Engineer: The target is an Hpt domain-containing protein from Oxynema: MFDFERLEEISGGDLEFQREILEAFLEDSRETLVRVRQSWQSQDAGAIADGAHQIKGSSSNVGASSIQKIALELESQAKQGNLTDTLACIEGLEEQLDGVSLFIRERLSA

The starting binder is a nanobody, numbered sequentially along its chain: QVQLVESGGGLVQAGGSLRLSCAASGSISSIDAMGWYRQAPGKQRDFLAVILEGGIAFYADSVKGRFTISRDNAKNTAYLQMNSLKVEDTAVYYCAATTEDNPGEKYWGQGTQVTVSS

Modelled complex:
Amino acid sequence: MFDFERLEEISGGDLEFQREILEAFLEDSRETLVRVRQSWQSQDAGAIADGAHQIKGSSSNVGASSIQKIALELESQAKQGNLTDTLACIEGLEEQLDGVSLFIRERLSA
Amino acid sequence: QVQLVESGGGLVQAGGSLRLSCAASGSISSIDAMGWYRQAPGKQRDFLAVILEGGIAFYADSVKGRFTISRDNAKNTAYLQMNSLKVEDTAVYYCAATTEDNPGEKYWGQGTQVTVSS
């Protein structure tokens, strides 16, 4: 799910700061993914690719490597106009973001 | 040793703008993350924004669309552009940073006062 070395690096080992960064990432990515799903419903492959590119960049920077991989695939499929495979990627991202939410919650219950 | 010094605070009319700076100095090879927080009297310190070394920024909902964080890596400086200021934005504003050369440490500035008058 995560590159933990990257998470430690950006947070300086401060779990509260790590939580704040990841919560902001989660919220931003969920907002983007809502727009991506709407774009899939309207068959706007360009808008899907743009949202996927945003999630890919954000996930790379925080070390969310599983999300980064799915976002890369989503961007690639959208650029090719393959809407069947983009739905599966969108659903995979939704699941992974729920996993991030669970990770944040468990880290704070120390 | 790393020191963070905030500047740019002051008194401003509601609806106005301010730009805060946070300059890092000392034994620094690379800054990972720089963030801004604020604390109003009698309240908890609130997270506002963070910017990572690659330029990707994240914001708290309370300031999204009004505040912009940026950084100049050559000067080891982060900026917080604050627009459309409200009386509720009155607080002491703090900068925080982490570095690659001191893993496990988070550095804080002394804070700069921002007062928004109606």

Analyst: All structures and binding changes here are computational predictions, not measurements.

Engineer: Would phenylalanine in place of the binder's Leu52, with serine in place of Lys106, mature its affinity?

Analyst: No, predicted affinity erodes, so the starting design remains the incumbent. Leu52 in CDR2 rests against target Ile10 and Asn61, while Lys106 in CDR3 touches target Phe17 and forms a salt bridge with Asp14. The variant has no reliable pose. Phenylalanine may crowd its site and serine cannot keep the bridge, but their effects are inseparable here.

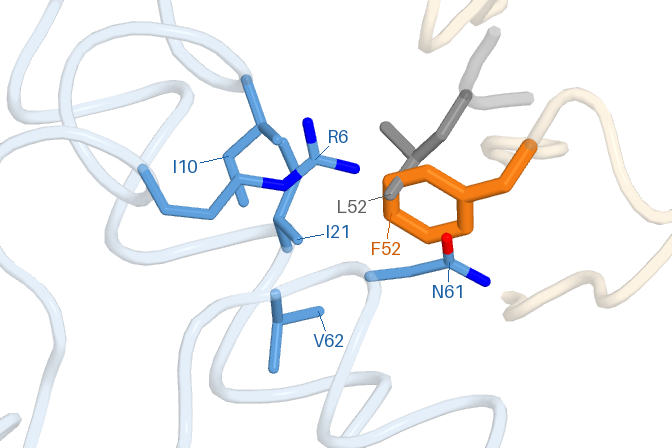
Phenylalanine (orange) in place of Leu52 (gray), with target residues including Ile10 and Asn61 in blue. Dashes in these pictures mark polar contacts in a single prediction; a bond that most other predictions lack is treated as absent in the text.

Engineer: Does glutamate in place of Leu52, with methionine in place of Phe58, reduce the binder's hold?

Analyst: Yes, the modelled hold is reduced. Phe58 in CDR2 covers target Ala24, Phe25, Ser58 and Val62, a mostly nonpolar helical patch. The new contacts are uncertain, but a charge beside target Ile10 or a more flexible side chain on that patch could be costly.

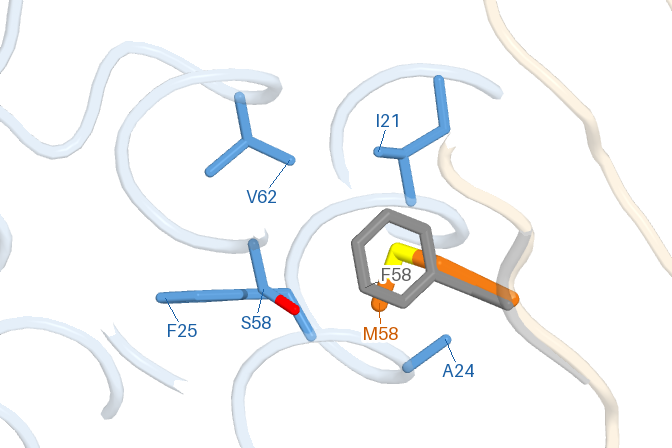
Methionine in place of Phe58, overlaid on the earlier pose near target Ala24, Phe25 and Val62.

Engineer: Rank valine in place of Ile56 against the incumbent: which binds more strongly?

Analyst: The variant is predicted to be stronger and becomes the incumbent. In CDR2, isoleucine touches target Asn61, whereas valine meets both Asn61 and Ser58. The shorter side chain, still branched at its beta carbon, may settle closer to that helix.

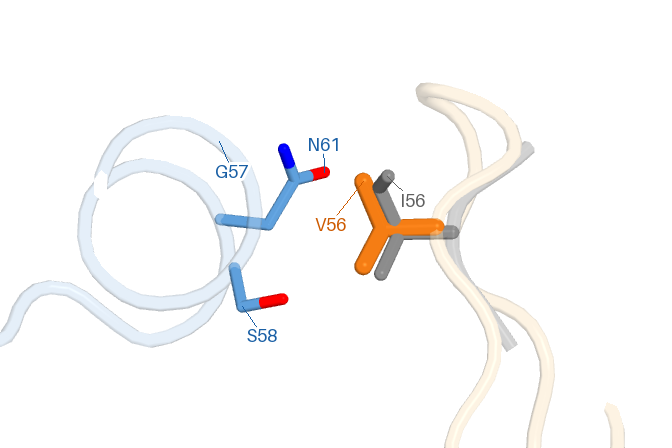
Valine in place of Ile56, beside target Gly57, Ser58 and Asn61.

Engineer: Does asparagine in place of Glu100 improve complementarity?

Analyst: No, computed binding is about the same, so Glu100 stays. This CDR3 acid lies near the target's similarly charged Glu9, which asparagine only grazes. Binder Asp32 also gains a salt bridge to target Arg6 and contact with Ile10, and binder Glu53 no longer sits near target Glu9. These changes look helpful and do not explain the flat result.

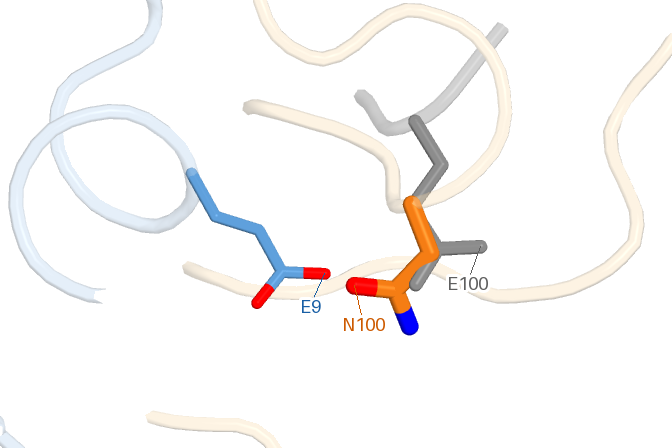
Asparagine in place of Glu100, beside target Glu9.

Engineer: How does phenylalanine in place of Val50 change affinity?

Analyst: It is expected to lower it sharply. Val50 in CDR2 nestles against target Phe17 and Ile21. The variant cannot be placed with confidence, but a ring is plausibly too bulky for this hydrophobic spot.

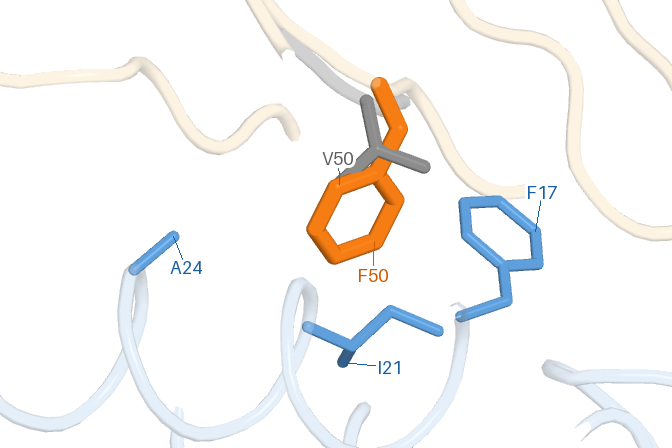
Phenylalanine in place of Val50, near target Phe17, Ile21 and Ala24.

Engineer: Would ordering serine in place of Val50, with tyrosine in place of Lys106, give me a better binder?

Analyst: No, the prediction is a worse binder, with no dependable pose. Serine offers less nonpolar surface to target Phe17 and Ile21, and tyrosine lacks the charge to pair with Asp14. Either loss could be responsible.

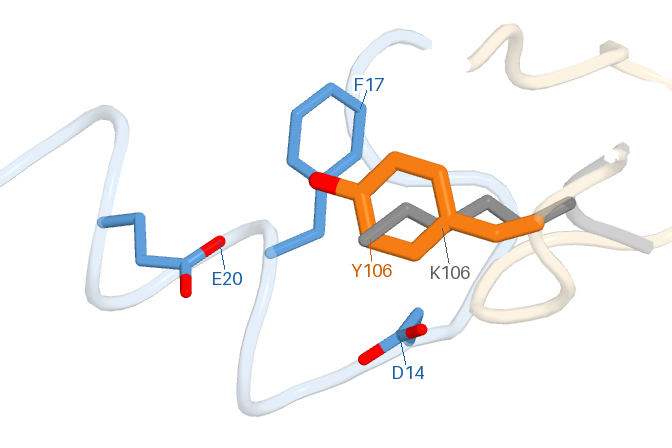
Tyrosine in place of Lys106, overlaid on the earlier pose near target Asp14, Phe17 and Glu20.

Engineer: Would aspartate in place of Leu52, with glutamine in place of Gly104, count as affinity maturation?

Analyst: No, predicted affinity erodes severely, and the new geometry is unresolved. In the incumbent, Gly104 in CDR3 shares a backbone hydrogen bond with target Gly12. Glutamine might distort that loop, while aspartate would bring charge to where leucine meets target Ile10.

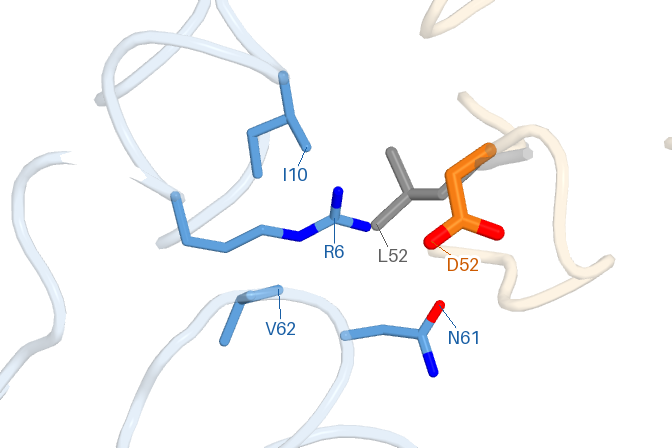
Aspartate in place of Leu52, overlaid on the earlier pose near target Arg6, Ile10 and Asn61.

Engineer: Does leucine in place of Val56 loosen the hold?

Analyst: Yes, the modelled hold is greatly reduced. Valine fits against target Ser58 and Asn61. Leucine branches farther from the backbone and may suit that surface poorly, though no trustworthy pose confirms this.

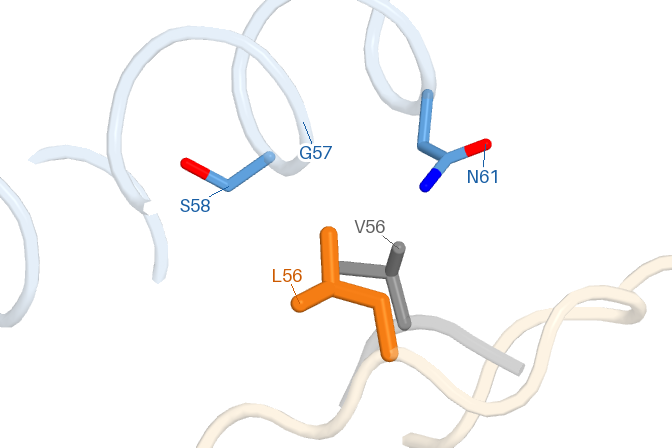
Leucine in place of Val56, beside target Gly57, Ser58 and Asn61.

Engineer: Which binds more strongly, the incumbent or a design with asparagine in place of Leu52 and aspartate in place of Thr98?

Analyst: The incumbent, by a wide predicted margin. Thr98 in CDR3 hydrogen-bonds to the backbone of target Ile10 and lies against Ser11, Gly12 and Phe17. The variant's placement is unclear. Aspartate may bury a charge and forfeit that bond, while asparagine may weaken the packing that Leu52 provides.

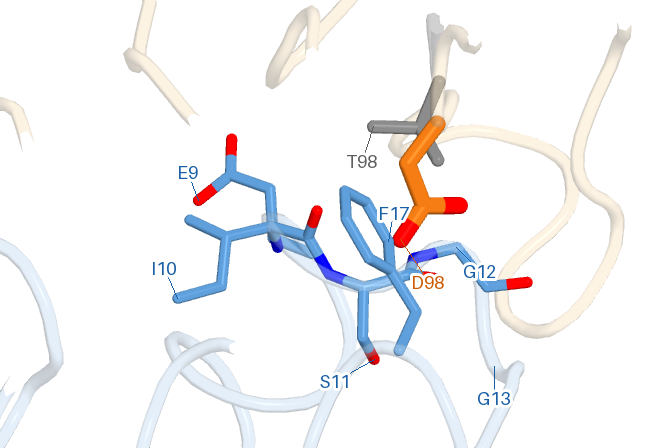
Aspartate in place of Thr98, overlaid on the earlier pose near target Ile10, Ser11, Gly12 and Phe17.

Engineer: Does asparagine in place of Asp32, with valine in place of Phe58, improve the fit?

Analyst: No, computed binding worsens, and no convincing pose emerges. Neutralizing Asp32 in CDR1 should ease repulsion from target Glu9, but valine may be too short to reach target Ala24 and Phe25. Neither effect is isolated.

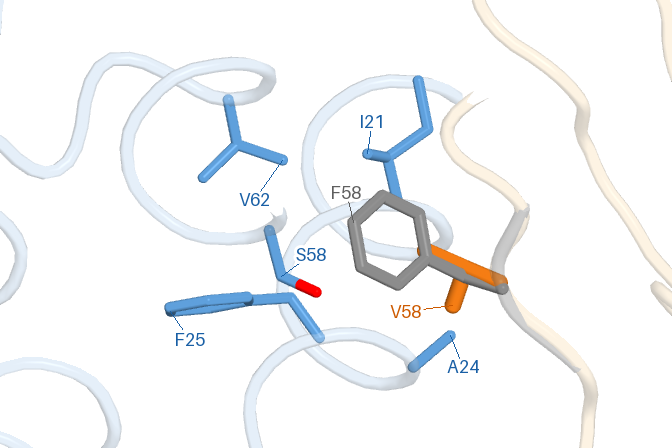
Valine in place of Phe58, overlaid on the earlier pose near target Ala24, Phe25 and Val62.

Engineer: What does leucine in place of Phe58 do to affinity?

Analyst: It raises predicted affinity greatly, making this design the incumbent. Leucine keeps target Ala24 and Phe25, gives up Ser58 and Val62, and reaches Asp28. Elsewhere, binder Thr98 gains packing against target Ile10 and binder Glu53 is no longer close to target Glu9, although binder Gly104 loses its hydrogen bond. Leucine may let the whole binder seat more comfortably than the rigid ring does.

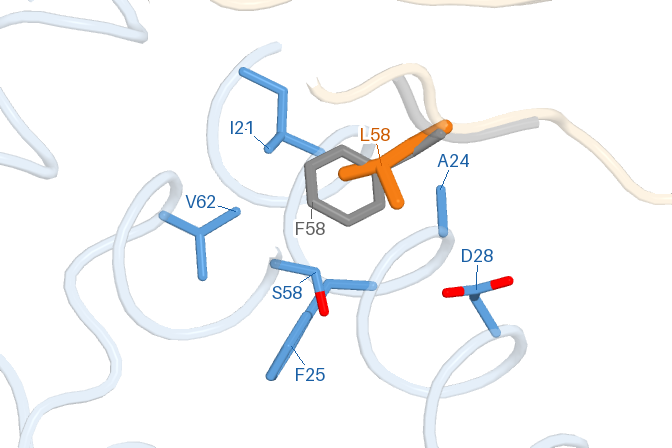
Leucine in place of Phe58, near target Ala24, Phe25 and Asp28.

Engineer: Would I get a better binder by ordering leucine in place of Asp32 and glutamate in place of Gly54?

Analyst: Yes, it is predicted to be better, and both substitutions join the incumbent. Leu32 removes the like-charge pairing with target Glu9, still touches it, and adds contact with Ile10. In CDR2, Gly54 hydrogen-bonds to target Asn61 through its backbone, whereas Glu54 uses its side chain. Neither substitution can be credited alone.

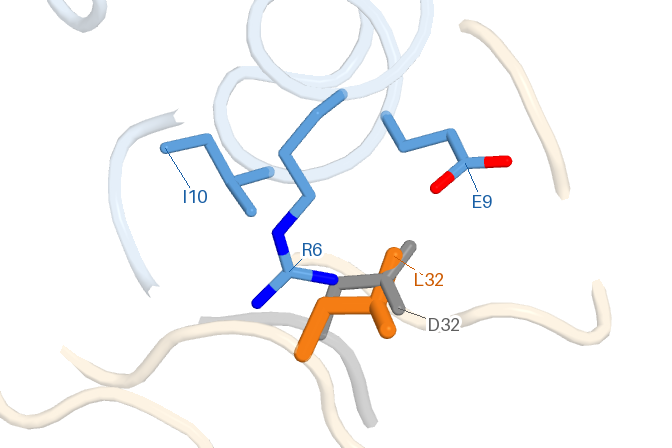
Leucine in place of Asp32, near target Arg6, Glu9 and Ile10.

Engineer: Is proline in place of Leu58 an affinity-maturing change?

Analyst: No, expected affinity falls steeply, and the pose is uncertain. Proline probably cannot reproduce leucine's contacts with target Ala24, Phe25 and Asp28, and its constrained backbone may disturb the binder's strand.

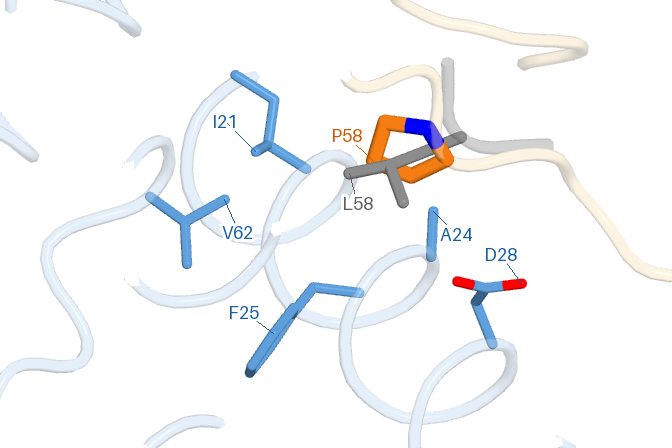
Proline in place of Leu58, near target Ala24, Phe25 and Asp28.

Engineer: Does tyrosine in place of Val56 weaken the hold?

Analyst: Yes, the computed hold is weaker. Tyrosine retains target Ser58 and Asn61 and adds Gly57, so the contacts do not explain the loss. It fares less badly than the smaller leucine, suggesting that shape matters as well as size.

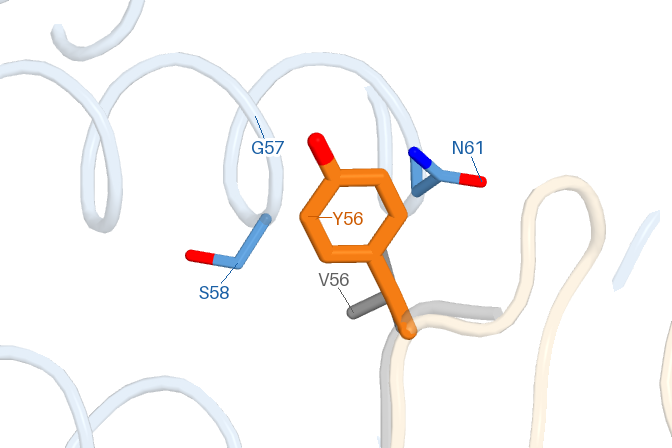
Tyrosine in place of Val56, beside target Gly57, Ser58 and Asn61.

Engineer: How does glycine in place of Leu32, with isoleucine in place of Leu58, rank against the incumbent?

Analyst: The incumbent is predicted to bind far more strongly, and the variant's contacts cannot be assigned. Glycine has no side chain to offer target Glu9 and Ile10, and isoleucine's earlier branch may sit poorly against Ala24 and Phe25. Either or both could matter.

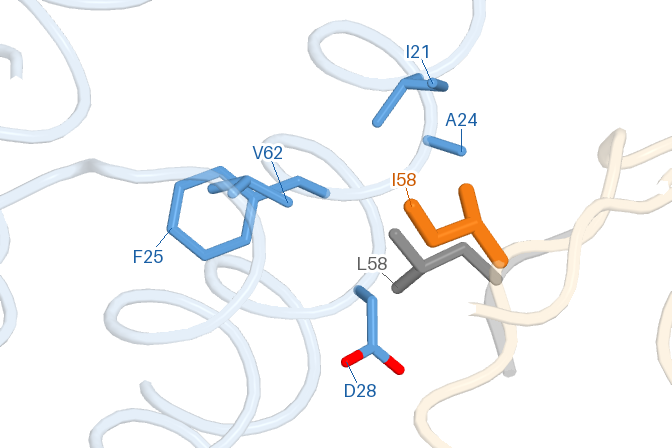
Isoleucine in place of Leu58, overlaid on the earlier pose near target Ala24, Phe25 and Asp28.

Engineer: Does isoleucine in place of Thr98 improve complementarity?

Analyst: No, modelled binding worsens. Isoleucine still touches target Ile10, Ser11, Gly12 and Phe17, but lacks the hydroxyl that bonds to Ile10's backbone. Packing is also lost between binder Leu32 and target Ile10, and between binder Lys106 and target Asp14. The hydrogen bond may help align those neighbouring contacts.

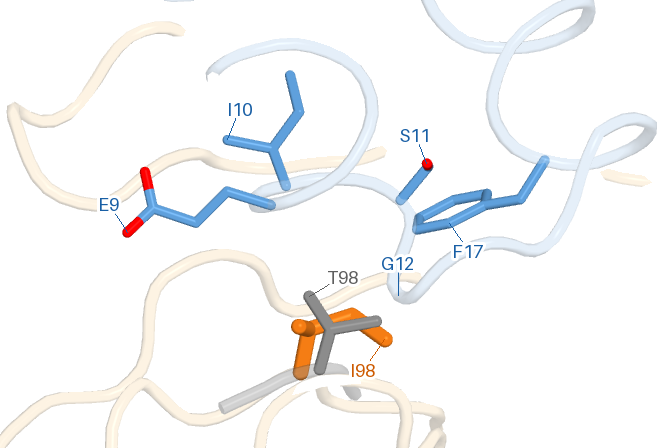
Isoleucine in place of Thr98, near target Ile10, Ser11, Gly12 and Phe17.

Engineer: Which design is best overall?

Analyst: The one with leucine in place of Asp32, glutamate in place of Gly54, valine in place of Ile56 and leucine in place of Phe58. It is predicted to bind far better than the start, with a confidently modelled interface. Its sequence is: QVQLVESGGGLVQAGGSLRLSCAASGSISSILAMGWYRQAPGKQRDFLAVILEEGVALYADSVKGRFTISRDNAKNTAYLQMNSLKVEDTAVYYCAATTEDNPGEKYWGQGTQVTVSS

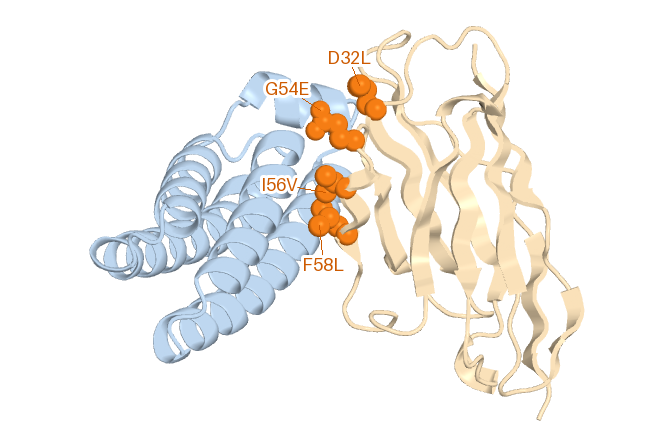
The whole final complex, with the target pale blue, the binder pale orange and the substituted side chains as orange spheres.

Engineer: What does this target want from a binder?

Analyst: The predictions favor closely fitted aliphatic side chains against its helices. The clearest cases are binder Leu58 on target Ala24 and Phe25, Val56 on target Ser58 and Asn61, and Val50 on target Phe17 and Ile21. They also favor a small hydrogen-bond donor, Thr98, at the backbone of target Ile10. Nonpolar Leu32 and hydrogen-bonding Glu54 are supported as a pair.

Around these, binder Ala33, Tyr37 and Phe47 cover the target's Phe17 and Glu20 patch, and binder Glu53, Lys64 and Lys106 form salt bridges with target Arg6, Glu31 and Asp14, respectively. Leu52 and Lys106 look worth keeping, though every design that replaces either also carries another substitution.

On the binder, the predictions argue against phenylalanine at 50, leucine or tyrosine at 56, proline at 58 and losing the hydroxyl at 98, and more tentatively against polar or bulky residues at 52.